Mutating a helical minibinder against an archaeal S-adenosylmethionine decarboxylase

A methionine, set beside a proline in a surface loop, gave a distinctly hydrophobic patch to an otherwise largely polar site on the S-adenosylmethionine decarboxylase proenzyme from Archaea. A 63-residue minibinder was modelled against this site. Binding was never measured, and all structures and effects described here came from prediction.

Target sequence: MPKEETKKYPLIKPIKVNELLVDLYHCQADLNNETALLTLVTEAAKKAGAHVLQASVHRFSPMGCSVVVILKETHISIHTWPEFGFAALDIFLCGESLDPYVAWNHIKEALKPETFEIKELPREIK

Starting binder sequence: GLSPEEERDAKIYKRALRFYAKRPKNKKLKRRFRENAAKRAKKEQPKVYKAILPLYKKLMREL

Folding the sequences together gives this model.
Amino acid sequence: MPKEETKKYPLIKPIKVNELLVDLYHCQADLNNETALLTLVTEAAKKAGAHVLQASVHRFSPMGCSVVVILKETHISIHTWPEFGFAALDIFLCGESLDPYVAWNHIKEALKPETFEIKELPREIK
Amino acid sequence: GLSPEEERDAKIYKRALRFYAKRPKNKKLKRRFRENAAKRAKKEQPKVYKAILPLYKKLMREL
């Protein structure tokens, strides 16, 4: 068999990644500050060992923000509803040594939700 | 009068003000969040700000 080509991937194992979907309830922080949220998400990504490629933020009228940070290791996003104190957080880090809970813990400490729900969504890259 | 969109926005601001009145529990955070919401409404939507002002004043007096 040619060493530089494989028609199938018999020696390549599936990459398994757990995406974290977090609902944050009754946050004790200001969820309507788009600049602070952008900084928070980019710093959370860096603390988890990810590499920021591009970041976007949108401020909704009358309130609420969306932040999406594109990483070499895929993305982190957060969407906020300040009128409910609610945020929806998505942490998708595709790296074998990357721990999405590092990013989550950083965001949790900043936003101080009264309660939260985490769903781990297993994904296989095969 | 307010347009339908401005009425919707006023309701959203009022919900936020009521949330901030009950949570967070820290008085300085309660004041800050309500002031920030009022400042944004005043700057960006003066008609909506006028509609939410009575509630804002009531909550600030109760603080």

In the starting model, the binder's first helix lay across the target's Pro62, Met63, Glu83 and Phe84 and reached His26 and Glu114. Its second helix ran past the target's Gln28–Asn32 loop towards Glu34 and Arg59. Each mutant was made from, and compared with, the best design so far, termed the baseline. All mutations were in the binder.

R15E+E44D was predicted to weaken binding. Binder Arg15 had rested against the target's Glu83 and Phe84, and Glu44 had formed a salt bridge with target Arg59. The mutant could not be placed reliably on the target. Glutamate at position 15 may have been repelled by Glu83, and the shorter aspartate may have fallen short of Arg59.

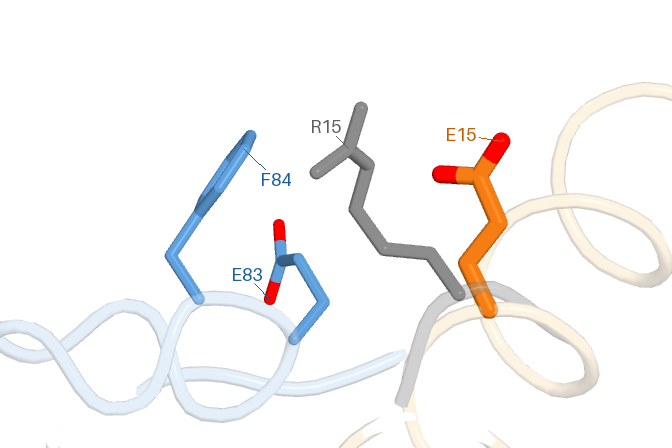
R15E beside target Glu83 and Phe84, with the old side chain in gray, the new one in orange and target residues in blue. In every panel, a dashed line is a polar contact in that particular model; the text follows the consensus of the predictions, so the two can differ.

F33N+R34L gave a predicted gain and became the baseline. In the second helix, Phe33 had lain against the target's Gln28, Ala29 and Asp30. Asn33 still touched Asp30 and added hydrogen bonds to the backbone of Gln28 and Asp30, suggesting that a small amide suited this loop's exposed peptide groups. Neither arginine nor leucine at binder position 34 made a steady contact, although a contribution from that mutation could not be excluded.

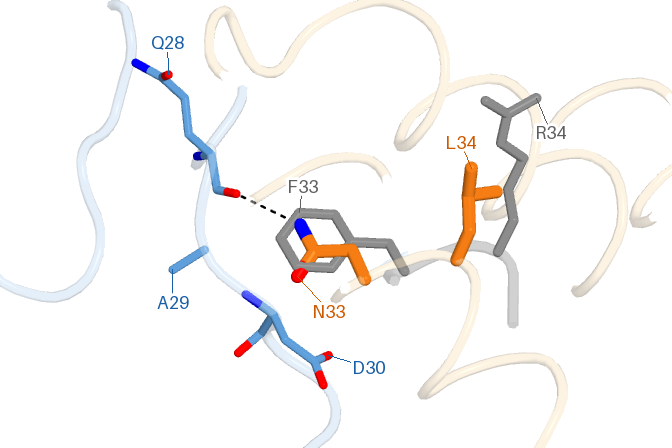
F33N+R34L, shown with target Gln28, Ala29 and Asp30.

F19Y left computed binding essentially unchanged. Like the phenylalanine, Tyr19 sat against the target's His26, Phe84 and Gly85, and it also hydrogen-bonded to the backbone of His26 and Cys27. The new bonds may only have repaid the cost of removing water from a hydroxyl group. Phe19 was retained.

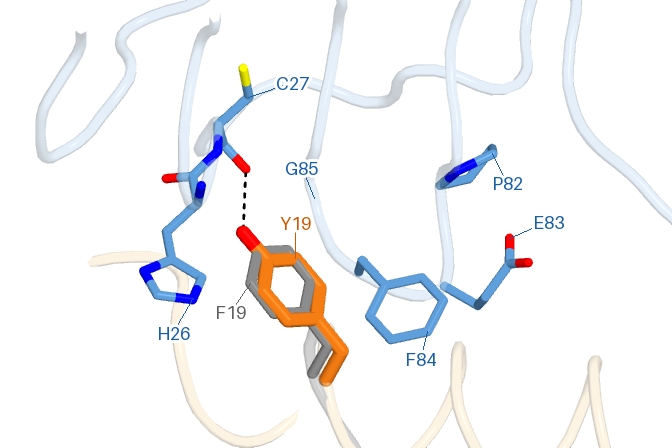
F19Y among target His26, Cys27, Glu83, Phe84 and Gly85.

For A16G+R40K, the predicted effect was negative. Binder Ala16 had fitted against target Met63 and Glu83. Arg40 had hydrogen-bonded to the backbone of target Asn32, paired with Glu34 and leaned on Arg59 despite their like charges. No dependable complex emerged for the mutant. Glycine removes a packing methyl group and tends to loosen helices, while lysine lacks arginine's flat, multiply bonding guanidinium group; either could have mattered.

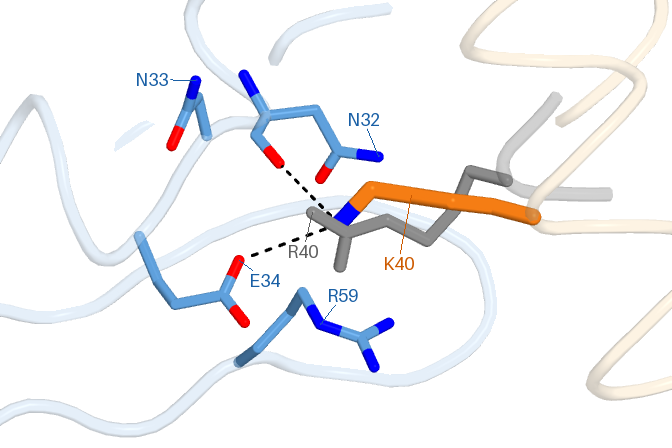
R40K near target Asn32, Glu34 and Arg59.

Predicted affinity fell with I12A+N33V. Ile12, in the first helix, had covered the target's Pro62, Met63 and Glu83, and alanine offered much less hydrophobic surface. Valine had no side-chain group able to replace the bonds from binder Asn33 to the target backbone. These explanations remained inferences, since the mutant's position was uncertain.

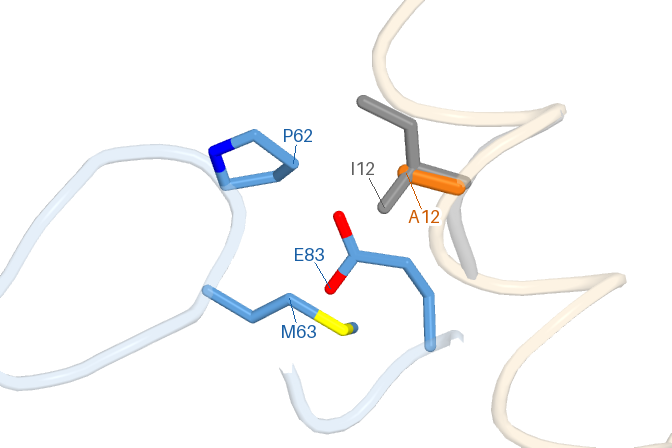
I12A facing target Pro62, Met63 and Glu83.

F19I+R40T produced a predicted loss. The model no longer settled on a binding arrangement. Isoleucine probably could not reproduce the broad face that Phe19 presented to target His26, Phe84 and Gly85, while threonine was short and uncharged where Arg40 had reached target Asn32 and Glu34.

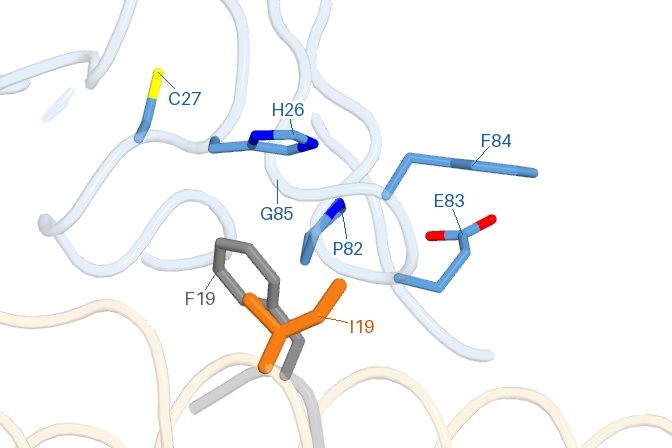
F19I with target His26, Phe84, Gly85 and their neighbours.

With N36D+R40K, computed binding went down. Binder Asn36 had hydrogen-bonded to target Asp30, so aspartate would have put a negative charge next to another. Lysine again replaced the arginine that linked target Asn32 and Glu34. The mutant had no well-defined placement, and since R40K again had a companion mutation, its own effect stayed unresolved.

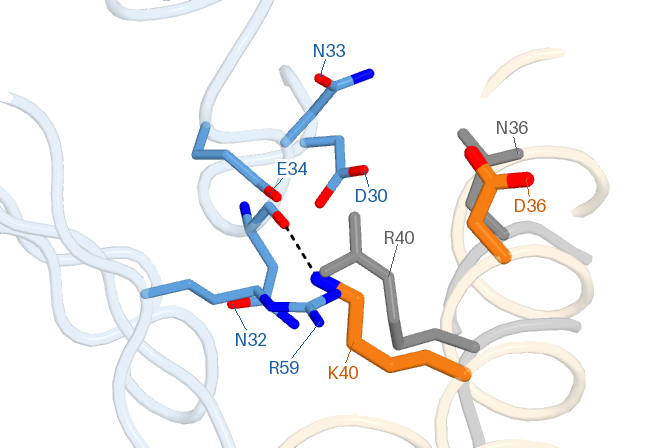
N36D+R40K beside target Asp30, Asn32, Glu34 and Arg59.

A16E+N33L was predicted to weaken binding severely. The small Ala16, close to target Met63 and Glu83, gave way to a larger acid that could have brought both crowding and repulsion. Leucine, like valine, could not supply the side-chain hydrogen bonds of binder Asn33. No trustworthy pose was available to test either explanation.

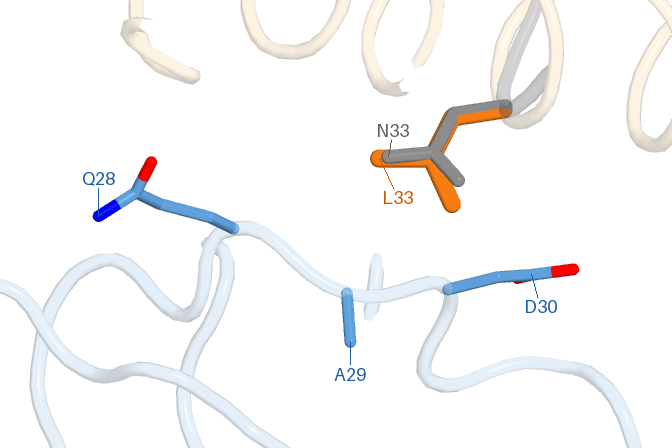
N33L laid onto the baseline's pose, with target Gln28, Ala29 and Asp30.

The predicted effect of R23E+E44Q was negative. At the end of the first helix, Arg23 had packed against and hydrogen-bonded to target His26 while forming a salt bridge with Glu114. Glu23 kept none of this, making only a bond from its backbone to target Gln28. Gln44 still reached target Arg59, but through a neutral hydrogen bond. Two salt bridges had thus disappeared together.

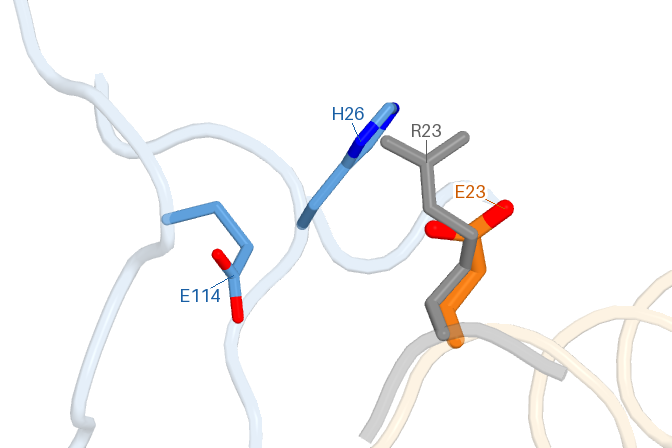
R23E beside target His26 and Glu114.

R23Y+L29R was predicted to strengthen binding and was carried forward. Tyr23 lay against target His26 without the former hydrogen bond or the salt bridge to Glu114, and the bond from binder Asn36 to target Asp30 also vanished. Arg29, like the leucine before it, only grazed target Gln28. An aromatic ring may have suited the histidine, but the contacts did not readily explain the gain. They did show that the Glu114 salt bridge was dispensable in this model.

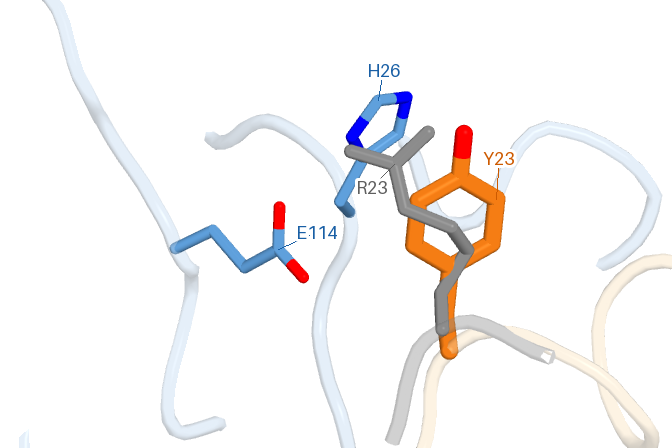
R23Y with target His26 and Glu114.

Y20R lowered predicted affinity. In the first helix, Tyr20 had only brushed the target's Asp30, Asn32 and Pro82, whereas Arg20 formed a salt bridge with Asp30. The loss was therefore not evident from the contacts. Possibly the tyrosine supported the binder's own fold, or the charge pair did not repay the cost of shedding water.

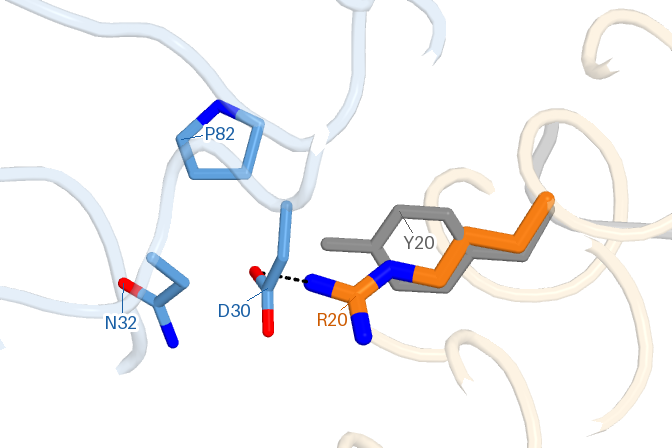
Y20R near target Asp30, Asn32 and Pro82.

I12L+R40E caused a large predicted loss. Leucine preserved the hydrophobicity of Ile12 but changed the shape offered to target Pro62, Met63 and Glu83. Glu40 reversed the charge that had paired with target Glu34, although it might have attracted nearby Arg59. The reversal seemed the likelier cause, but the complex was too uncertain to inspect and neither mutation was tested alone.

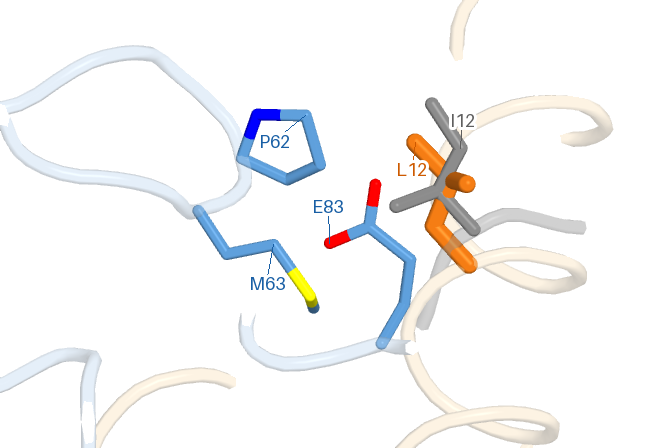
I12L against target Pro62, Met63 and Glu83.

Computed binding dropped sharply with R15G+E44H. Where Arg15 had covered target Glu83 and Phe84, glycine scarcely met Glu83. His44 made only marginal contact with target Arg59, and the salt bridge was gone. Both helices had therefore given up an interaction, and glycine may also have destabilised the first.

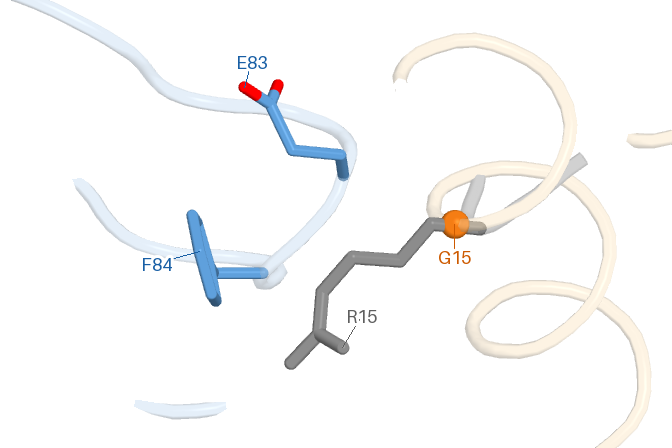
R15G beside target Glu83 and Phe84.

A16T+R40L was predicted to reduce binding. Thr16 kept alanine's contacts with target Met63 and Glu83, and binder Tyr20 gained a hydrogen bond to target Asp30. Leu40, however, lost the salt bridge to target Glu34 and merely skimmed Asn32, Arg59, Pro62 and Met63. The contacts pointed to position 40, though threonine's poorer helix propensity could also have contributed.

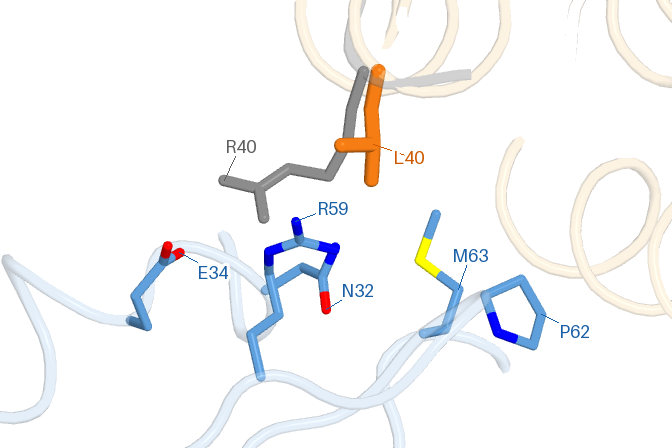
R40L among target Asn32, Glu34, Arg59, Pro62 and Met63.

Y23R+N33D resulted in a predicted loss. The restored Arg23 did not regain its original partners, instead contacting target Gln28 and bonding to its backbone. Asp33 lost asparagine's hydrogen bond to that backbone and brought a like charge close to target Asp30. The backbone bond from binder Lys25 to target Gln28 disappeared as well, suggesting a disturbed fit along this loop.

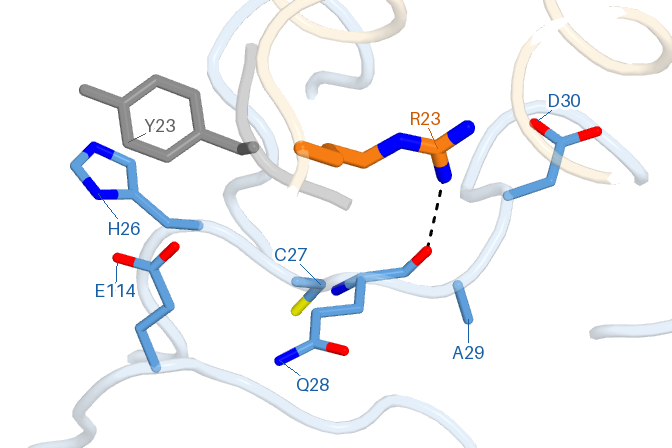
Y23R with target His26, Gln28, Asp30, Glu114 and neighbouring residues.

For N36P+E44I, the predicted effect was strongly negative. Asn36 had been only lightly in contact with target Asp30, but proline lacks a backbone amide hydrogen and could have kinked the second helix. Isoleucine could not replace the charge pairing of Glu44 with target Arg59. The prediction yielded no credible docked structure.

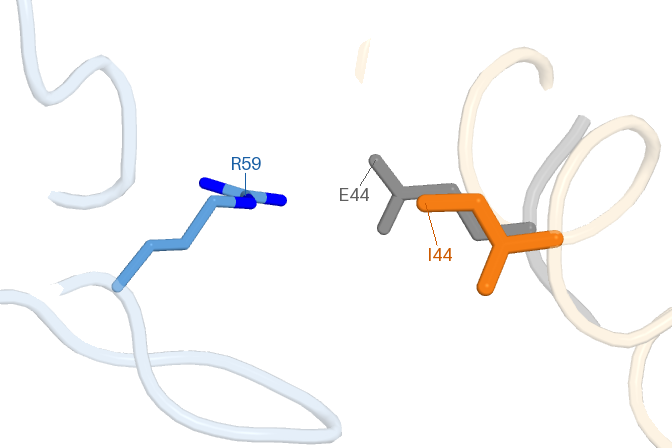
E44I opposite target Arg59.

P24V raised predicted affinity greatly and became the baseline. In the loop between the first two helices, proline and valine alike made only glancing contact with target Gln28. The differences appeared further along, where binder Asn33 regained its packing against target Asp30 and Asn36 recovered its hydrogen bond to the same residue. Releasing proline's backbone constraint may have let the second helix seat more closely.

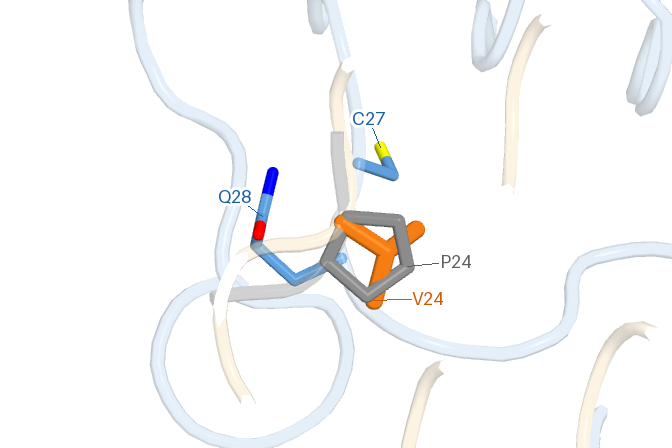
P24V near target Cys27 and Gln28.

E44Q was predicted to weaken binding. The salt bridge from binder Glu44 to target Arg59 dwindled to a faint contact. Because glutamine is nearly the same size as glutamate, this single mutation suggested that the charge mattered. The earlier aspartate mutant hinted that reach mattered too, although it had carried a second mutation.

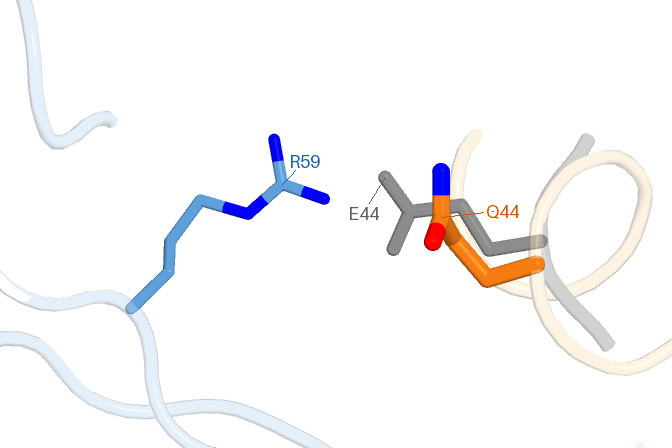
E44Q facing target Arg59.

The best design overall carried R23Y+P24V+L29R+F33N+R34L. It was predicted to bind far more strongly than the starting design, and its interface was modelled with confidence.

Final binder sequence: GLSPEEERDAKIYKRALRFYAKYVKNKKRKRRNLENAAKRAKKEQPKVYKAILPLYKKLMREL

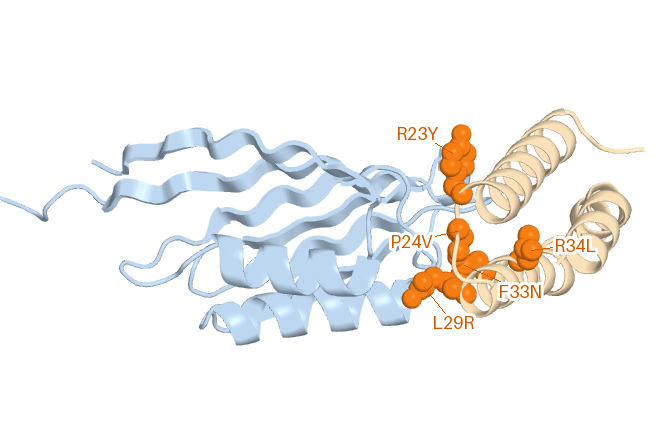
The final complex, with the target in pale blue, the binder in pale orange and side chains differing from the start as orange spheres.

Taken together, the predictions favored a first helix that packed closely on the target's Pro62, Met63, Glu83 and Phe84. The binder supplied this through Asp9, Tyr13, a branched hydrophobic Ile12, a small Ala16 and a long Arg15, while Arg8 bonded to the backbone of target Ser61. An aromatic ring at binder position 19, phenylalanine or tyrosine, suited target His26, Phe84 and Gly85, and Tyr23 also met His26. Along the target's Gln28–Asp30 loop, the predictions favored neutral amides at binder positions 33 and 36, aided by valine in place of proline at position 24. Binder Arg29 lay against target Gln28 and Lys112 in the final model. The second helix also carried two complementary charges, Arg40 for target Glu34 and Glu44 for target Arg59.

The predictions disfavored removing either of those charges, placing acids near target Asp30 or Glu83, and putting glycine or proline into the contacting helices, though most of this evidence came from double mutants. Extra polar contacts were not sufficient in themselves: new hydrogen bonds at binder position 19 left computed binding unchanged, and a new salt bridge at position 20 accompanied a predicted loss.